Design notes on a minibinder for a probable chorismate pyruvate-lyase

The target is a probable chorismate pyruvate-lyase from Pseudomonadota.

Target sequence: MIPARAAWRPALLQRGRAPAPALRPWLEERGSLTARIRARCDRFRVQCLRQCLAPIGSEEAACLGLPAGTRVWMREVLLLADEVPVVFAHTVMPLAPRHPFDQRFFALGQRSLGSLLFSDPRIARGRLEFRALDRRHRLYRSAEAALGPQPGWLWARRSRFGHGAKGLLVNEVFLPAVLSL

Starting binder, the first parent: DDLEELFKLLKKLFSFIFSDGDFDASDEKYNKEKEKAFKEFSDKAKKLLDEDELYLFIYFFIMWYIQEGIPNNSEFVKKFKKMLKEYKKEKQ

Here is the predicted structure of the unmutated complex.
């Protein structure tokens, strides 16, 4: 039996699935996720698993409005609370940010640069979207490759940072241990 | 290293970004210091980076900042140079 495909949605309810109640505050954290983790452990650390130039995945390309297979800078990390992985993060940054449409916002000048630098990060963050993941999803498989066997389902969120479609895309997969914080 | 100096100037600018909620927007001294910091960063950046590279420098900093807060200067610059090398190969 192949279950119905989950999708990225702005609401936490997936058909037939909801995150554990204790996970909801984590998924919906609109401030600094790292600050929230730091407040609940003695030692917070980021372990970089890899950083490289890589072709963007089709789901990410659609989200950012980029051609399929566009090469982007990819960064994958583990967020560790007292040396226990609690979040697996996968971030992509386009390398060709200039687009004729976008150049006016990113030209070197006080107004354009100021607009980029002085945006409130909470305001500059795009709408949070959520998804339940299983082994069919690339993010689930990447977490499993880094950490070994995972539960049948993991919850993830994503959001964009920056102006227009050409900014960063941040994916955060919440691991079971986050519920012990 | 000139990029390490640029990093320090960007870090200073980000400190103003995160302190805006703590100060009255009409504070003349605060606004003057913010504009000075912005000018120092912009002037240094124009000498070191073209428009595309400056965009990458800022977004690379934001990417790192989202995940772990203010990055270590030398580690950031080392990784930025690696990324910039890959970017230049793609342009060829």
């Amino acid at each position: 039996m192949i279950p119905a495909r989950a999708a990225w949605r702005p609401a936490l309810l997936q058909r037939g699935r909801a995150p554990a109640p204790a996970l909801r505050p984590w998924l919906e954290e609109r401030g600094s996720l790292t600050a929230r983790i730091r407040a609940r452990c003695d030692r917070f650390r980021v372990q970089c698993l890899r950083q490289c130039l890589a072709p963007i995945g089709s789901e990410e390309a659609a989200c950012l409005g980029l051609p399929a297979g566009t090469r982007v800078w990819m960064r994958e990390v583990l967020l560790l609370a007292d040396e226990v992985p609690v979040v697996f993060a996968h971030t992509v940054m386009p390398l060709a940010p200039r687009h004729p449409f976008d150049q006016r916002f990113f030209a070197l000048g006080q107004r354009s640069l100021g607009s980029l630098l002085f945006s409130d990060p909470r305001i500059a963050r795009g709408r949070l979207e959520f998804r339940a993941l299983d082994r069919r999803h690339r993010l689930y498989r990447s977490a499993e490759a880094a950490l070994g066997p995972q539960p049948g389902w993991l919850w993830a969120r994503r959001s964009r940072f920056g102006h227009g479609a050409k900014g960063l895309l941040v994916n955060e997969v919440f691991l079971p241990a986050v519920l012990s914080l | 290293d000139d990029l390490e100096e640029l990093f320090k100037l960007l870090k200073k600018l980000f400190s103003f970004i995160f302190s805006d909620g703590d100060f009255d927007a009409s504070d003349e001294k605060y606004n003057k210091e913010k504009e000075k910091a912005f000018k120092e960063f912009s002037d240094k950046a124009k000498k070191l980076l073209d428009e595309d590279e400056l965009y990458l420098f800022i977004y690379f900093f934001i990417m790192w900042y989202i995940q772990e807060g203010i990055p270590n200067n030398s580690e950031f610059v080392k990784k930025f140079k690696k990324m910039l090398k890959e970017y230049k190969k793609e342009k060829q």

Every structure, contact and binding outcome below was computed by a model; none was measured.

1. Candidate 1 combined F38L + Y59M. In the parent, Phe38 on helix 2 of the binder touched the target's Gln110 and Leu113, while Tyr59 on helix 3 lay against the target's Met93 and Leu168. The double mutant was a better predicted binder, so both mutations were carried into the new parent. Leu38 kept its two contacts and added Gly114, and Met59 kept both of its own. The backbone hydrogen bond from the binder's Glu68 to the target's Arg38 was lost. Methionine may suit the nonpolar Met93 and Leu168 better than tyrosine with its polar hydroxyl, but the pair was never separated.

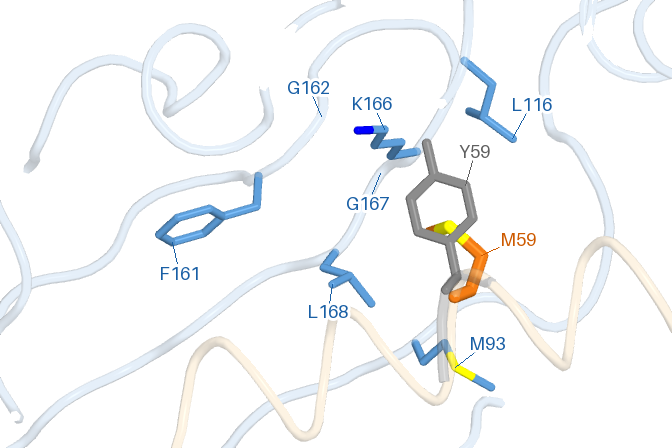
Close-up of Y59M, with the old side chain in gray, the new one in orange and target residues, including Met93, Phe161 and Leu168, in blue. Only one of the repeated predictions is pictured each time, with dashes for its possible hydrogen bonds; the text goes by what most predictions agree on, which may be fewer bonds.

2. Candidate 2 carried F18V + E51K + E68S. Phe18 on helix 1 touched the target's Pro121. On helix 3, Glu51 touched Phe106, and Glu68 lay against Val46 and formed a salt bridge with Arg75. The model saw essentially no change in binding, and the parent stayed as it was. Val18 and Lys51 made no lasting contact with the target, while Ser68 still reached Val46 and hydrogen-bonded to Arg75. Ile17 of the binder gained a contact with Gly114. The polar link from Ser68 to Arg75 may have made up for part of the lost salt bridge.

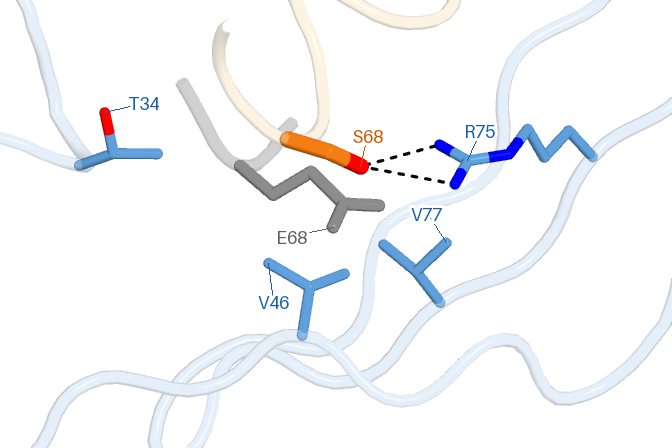
Close-up of E68S, with the target's Thr34, Val46, Arg75 and Val77.

3. Candidate 3 tested a single mutation, M83Y. Met83 on helix 4 sat against the target's Trp73 and Met93. The change was predicted to destabilize the complex strongly, and it was dropped. The model could not place Tyr83 with confidence, so there are no new contacts to read. One plausible reason is that a rigid, bulky ring fits less well here than a flexible methionine.

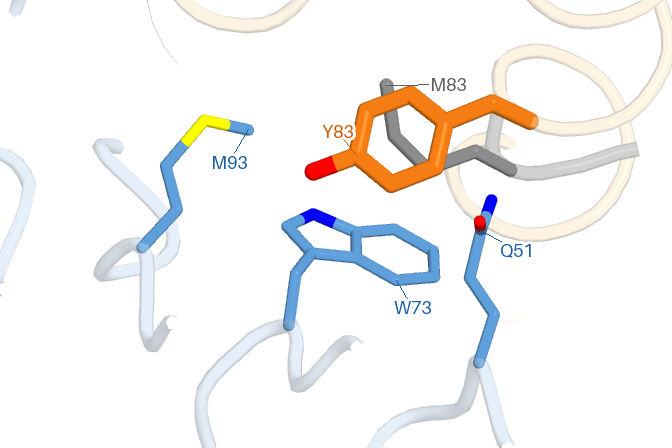
Close-up of M83Y, with the target's Gln51, Trp73 and Met93.

4. Candidate 4 paired S42L + I66S. Ser42 on helix 2 only grazed the target's Gln110 and Leu113, and Ile66 on helix 3 touched Phe161. Together the mutations gave a plain predicted loss, and the parent was kept. Leu42 now made firm contact with Gln110 and Leu113, though the binder's Leu38 gave up Leu113. Ser66 still touched Phe161, which Ile62 also reached. Small, polar serine is probably a weaker partner for Phe161 than isoleucine, but the pair does not show which mutation did the harm.

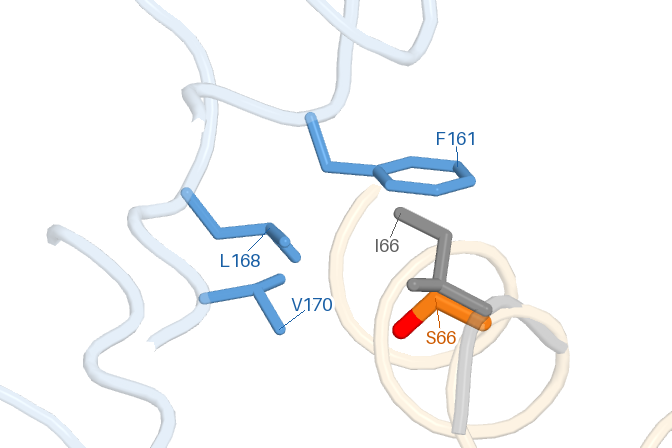
Close-up of I66S, with the target's Phe161, Leu168 and Val170.

5. Candidate 5 joined F60E + E68M, both on helix 3. Phe60 lay against the target's Trp73 and Met93; Glu68 touched Val46 and held its salt bridge with Arg75. By the model, this version was less likely to bind, and neither mutation was kept. Glu60 formed a salt bridge with Arg75, while Met68 touched Val46 and Val77. Gln67 of the binder lost its hydrogen bond to Arg75. A charge pair with Arg75 thus survived from a new position, but the nonpolar contact with Trp73 and Met93 was gone, which may explain some of the loss.

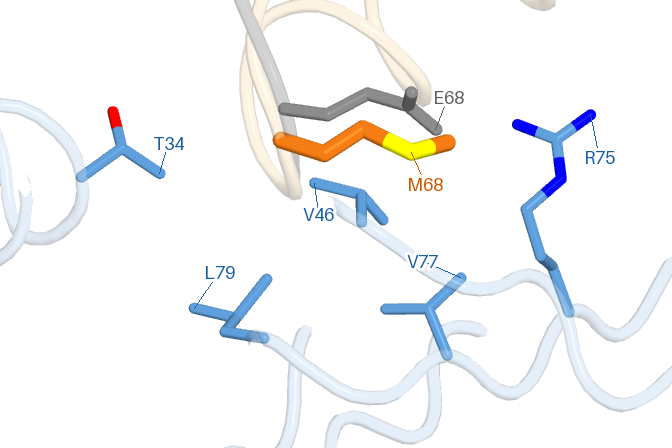
Close-up of E68M, with the target's Thr34, Val46, Arg75, Val77 and Leu79.

6. Candidate 6 combined F14L + M83W + E90Y. Phe14 on helix 1 lightly touched the target's Leu117 and Pro121. On helix 4, Met83 rested on Trp73 and Met93, and Glu90 touched Leu53 and formed a salt bridge with Arg71. The triple mutant was a far poorer predicted binder, and the parent did not change. Leu14 moved to Phe118, Trp83 touched Gln51 and Trp73, and Tyr90 reached Leu53, Arg71 and Leu95. Elsewhere, Met63 lost Leu168 and Gln67 lost its hydrogen bond to Arg75. Losing the charge pair with Arg71 may have contributed, though no single mutation can be blamed.

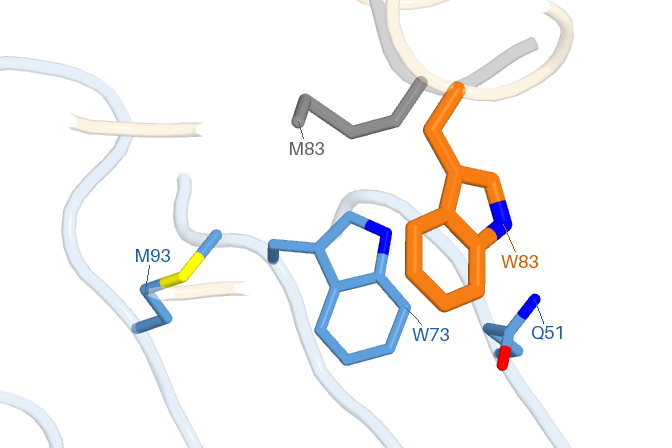
Close-up of M83W, with the target's Gln51, Trp73 and Met93.

7. Candidate 7 made one change, F60L, at the helix 3 position where Phe60 met the target's Trp73 and Met93. A large predicted loss followed, and phenylalanine stayed in the parent. Leu60 made only faint contact with the same two residues. In this parent, the smaller, non-aromatic side chain seems to have filled the space beside Trp73 less well.

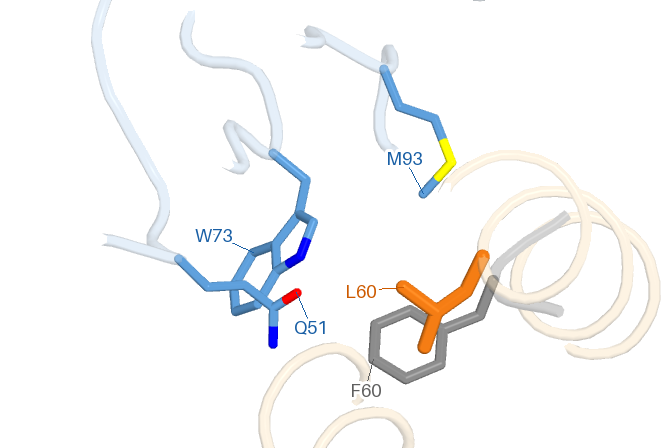
Close-up of F60L, with the target's Gln51, Trp73 and Met93.

8. Candidate 8 brought together I17W + M59D + E68D. Ile17 on helix 1 touched the target's Leu117 and Phe118, Met59 lay on Met93 and Leu168, and Glu68 contacted Val46 and bridged to Arg75. The model judged this combination much less likely to bind, and all three were discarded. None of the new side chains could be placed reliably. Asp59 would set a negative charge among nonpolar residues, a likely but unisolated cause.

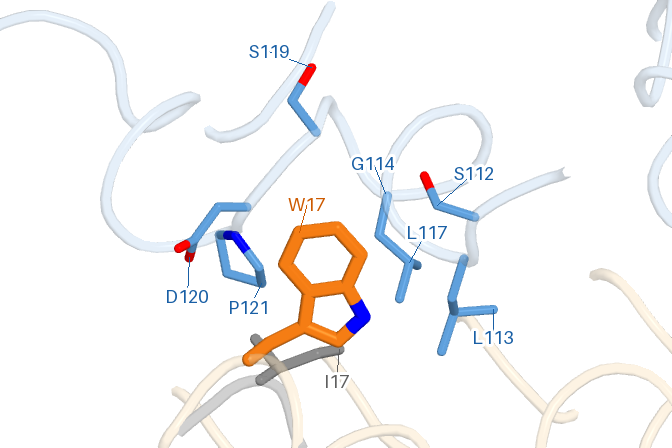
Close-up of I17W, with target residues including Leu113, Leu117, Ser119 and Pro121.

9. Candidate 9 tested W64I alone. Trp64 on helix 3 lay against the target's Arg75. The mutation was predicted to stabilize the complex, a plain gain, and Ile64 entered the new parent. Ile64 touched Arg75 only lightly; Tyr55 of the binder gained Leu95, and Gln67 lost Val77. The gain belongs to this mutation, but the contacts do not explain it.

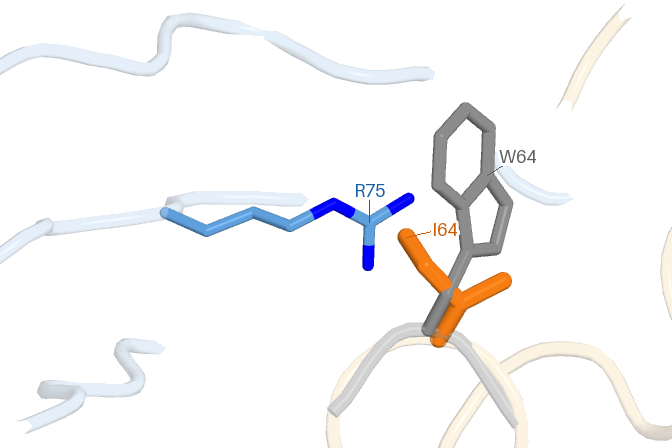
Close-up of W64I, with the target's Arg75.

10. Candidate 10 added S42F + Q67V + K79D. Ser42 on helix 2 barely reached the target's Leu113, Gln67 on helix 3 hydrogen-bonded to Arg75 and Thr91, and Lys79 on helix 4 had no lasting contact. The result was a plain predicted gain, and all three mutations joined the parent. Phe42 contacted Gln110 and Leu113, Val67 met Val170, and Asp79 hydrogen-bonded to Gln51 and formed a salt bridge with Arg75. Phe14 and Ile62 gained Pro121, and Met59 gained Phe161; Leu38 lost Leu113, and Tyr55 lost Leu95 and Ala96. Replacing a positive charge with a negative one near Arg75 probably helped, but the three mutations' shares are unknown.

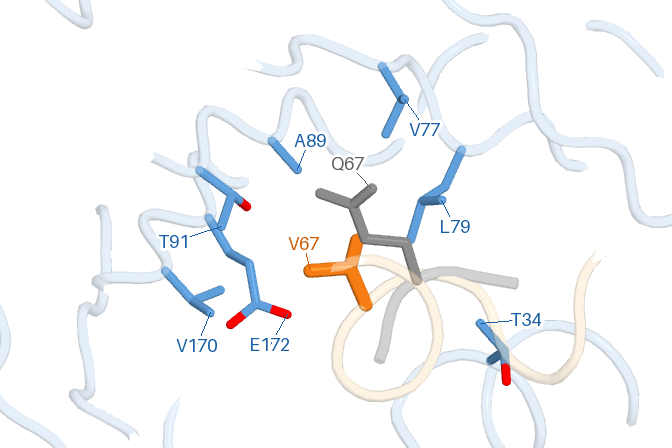
Close-up of Q67V, with target residues including Val77, Thr91, Val170 and Glu172.

11. Candidate 11 carried M63E. Met63 on helix 3 touched five target residues: Trp73, Arg75, Thr91, Val92 and Met93. Predicted binding was practically unchanged, and methionine was retained. Glu63 kept only Thr91, while the binder's Glu51 lost Phe106 and Phe60 lost both Trp73 and Met93. So many lost contacts would suggest a cost, and the model gives no clear reason for its absence.

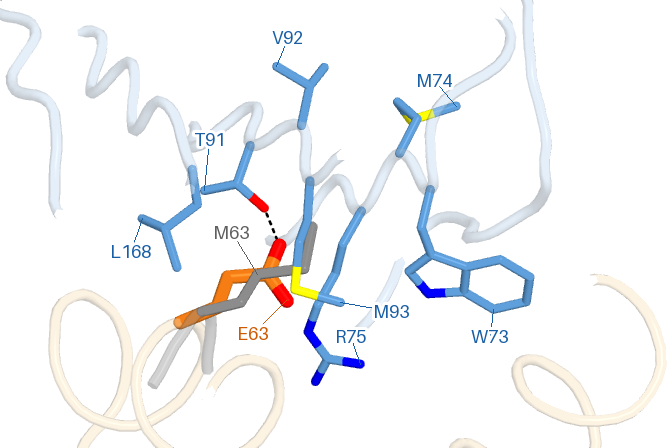
Close-up of M63E, with target residues including Trp73, Arg75, Thr91 and Met93.

12. Candidate 12 joined E51M + M63L + E68R, all on helix 3. Glu51 touched the target's Phe106, Met63 had the five contacts just described, and Glu68 lay on Val46 and Val77 while bridging to Arg75. The model predicted a severe loss, and the parent stood. No new side chain had a dependable position. Arg68 would bring a second positive charge toward Arg75, so repulsion is a reasonable suspect, though not an isolated one.

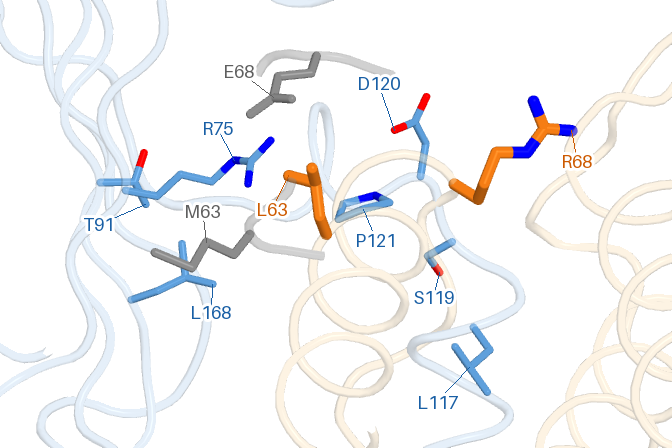
Close-up of M63L and E68R, with the variant laid onto the earlier design's pose, and target residues including Arg75, Thr91 and Leu168.

13. Candidate 13 tested M83L. In this parent, Met83 on helix 4 touched the target's Trp73, Met93 and Leu95. The model saw no real difference in binding, and Met83 was kept. Leu83 held Trp73 and Leu95 but not Met93. Asp52 of the binder gained a salt bridge with Arg98, whereas Val67 lost Val170 and Lys82 lost both Trp73 and its hydrogen bond to the backbone of Gln51. Leucine is also nonpolar and of similar size, which probably explains the tolerance.

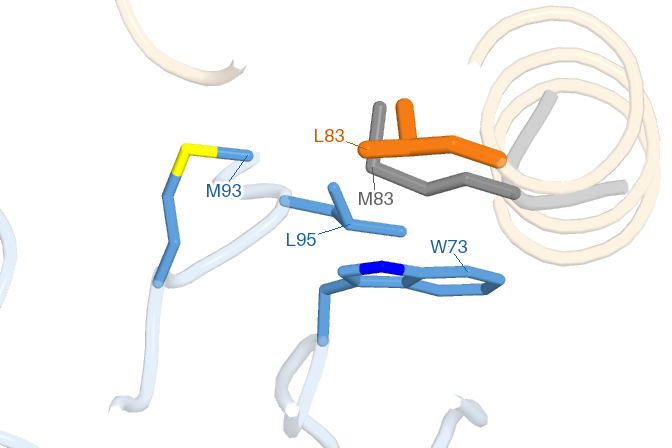
Close-up of M83L, with the target's Trp73, Met93 and Leu95.

14. Candidate 14 paired I58T + M83L. Ile58 on helix 3 touched the target's Leu113, and Met83 had the same three contacts as before. Again the prediction was level with the parent, which was left alone. Thr58 touched Leu113 and Leu117, Leu83 kept Trp73 and Leu95, and the binder's Phe41 gained Leu117. Threonine still has a methyl group to offer these leucines, which may be why the swap cost nothing visible.

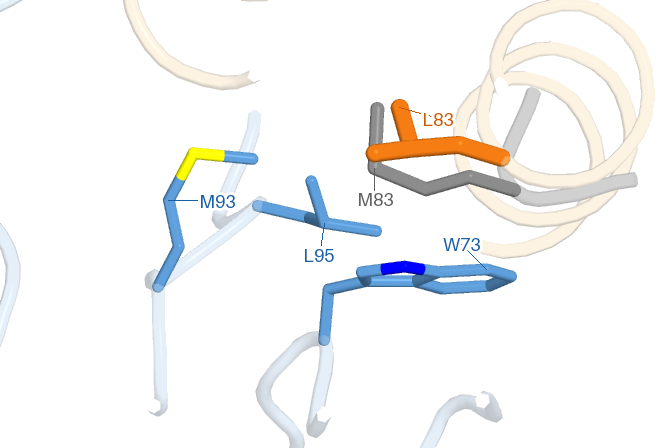
Close-up of M83L in the pair with I58T, with the target's Trp73, Met93 and Leu95.

15. Candidate 15 combined E51L + M59V + M63I on helix 3. Glu51 touched the target's Phe106; Met59 touched Phe161, Gly167 and Leu168; Met63 again had its five contacts. The trio was predicted to weaken the complex greatly and was rejected. The binder shifted on the target: Leu51 only brushed Phe101, Val59 touched Met93 and Leu168, and Ile63 touched Thr91, Met93 and Leu168. Phe42 gained Phe106, but Phe14 lost Leu117 and Pro121, and Ile17 lost Leu117. The shorter side chains at 59 and 63 may have filled the site less well, but the cause cannot be assigned.

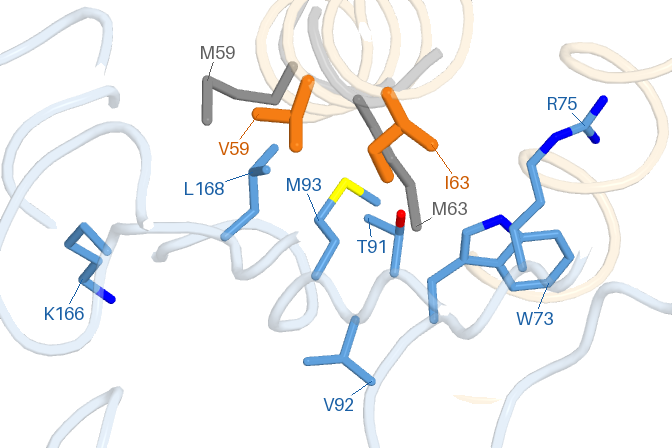
Close-up of M63I and M59V, with target residues including Trp73, Arg75, Met93 and Leu168.

16. Candidate 16 carried D2K + L6A + F60L. Asp2 and Leu6 on helix 1 had no lasting target contact, while Phe60 touched Trp73 and Met93. Predicted binding held steady, and the parent was not replaced. Lys2 and Ala6 remained without contacts, and Leu60 lightly touched Gln51, Trp73 and Met93. Leu38, Phe42 and Ile58 gained Leu117, while Val67 lost Val170. F60L alone had been a large predicted loss in an earlier parent; the new contacts with Leu117 may have compensated here, but that remains untested.

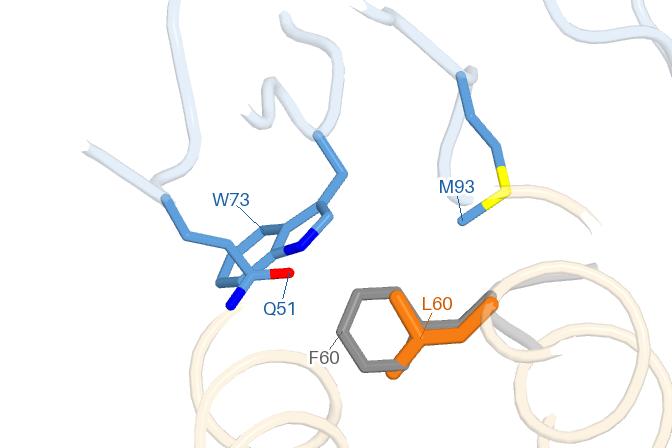
Close-up of F60L in the trio with D2K and L6A, with the target's Gln51, Trp73 and Met93.

The best design overall was candidate 10, which carries F38L + S42F + Y59M + W64I + Q67V + K79D. It is a far better predicted binder than the starting design.

Final binder: DDLEELFKLLKKLFSFIFSDGDFDASDEKYNKEKEKALKEFFDKAKKLLDEDELYLFIMFFIMIYIVEGIPNNSEFVKDFKKMLKEYKKEKQ

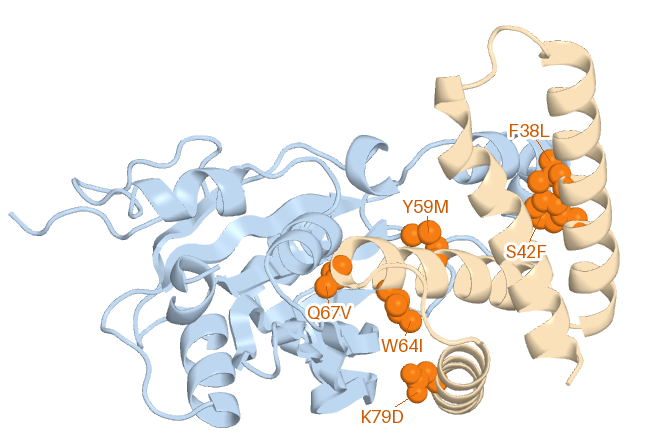
The whole final complex, with the target in pale blue, the binder in pale orange and the side chains that differ from the start as orange spheres.

What the predictions favor is a mostly nonpolar helix 3, framed by charges that answer the target's arginines. Position 83, facing Trp73, wants a medium-sized, flexible nonpolar side chain: methionine and leucine served equally well, tyrosine alone was a large loss, and tryptophan appeared only in a losing trio. Phenylalanine is the safest choice at 60, since leucine was costly alone but tolerated later in a different setting. Methionine at 59 came in with a gain, while aspartate and valine there appeared only in losing groups. Isoleucine at 66 is worth keeping near Phe161, with the caution that serine was tried only in a pair.

Isoleucine at 64 has the clearest support, as a gain from a single mutation. Phenylalanine at 42, valine at 67 and aspartate at 79 gained together, so they are best kept together until tested apart.

For charge, the model favors glutamate at 68 and aspartate at 79 facing Arg75, and glutamate at 90 facing Arg71. At 68, serine was tolerated within a trio, whereas methionine, aspartate and arginine all sat in losing combinations; arginine is the one to avoid most plainly, because it repeats the target's own charge.

Contact count alone is a poor guide. Met63 touches much of the site, yet glutamate replaced it without predicted cost, while leucine and isoleucine appeared only in losing trios. Position 58 accepted threonine, and positions 2 and 6, away from the interface, seem free to vary. Above all, the predictions warn against bulky rings at 83 and against changing several helix 3 contacts at once.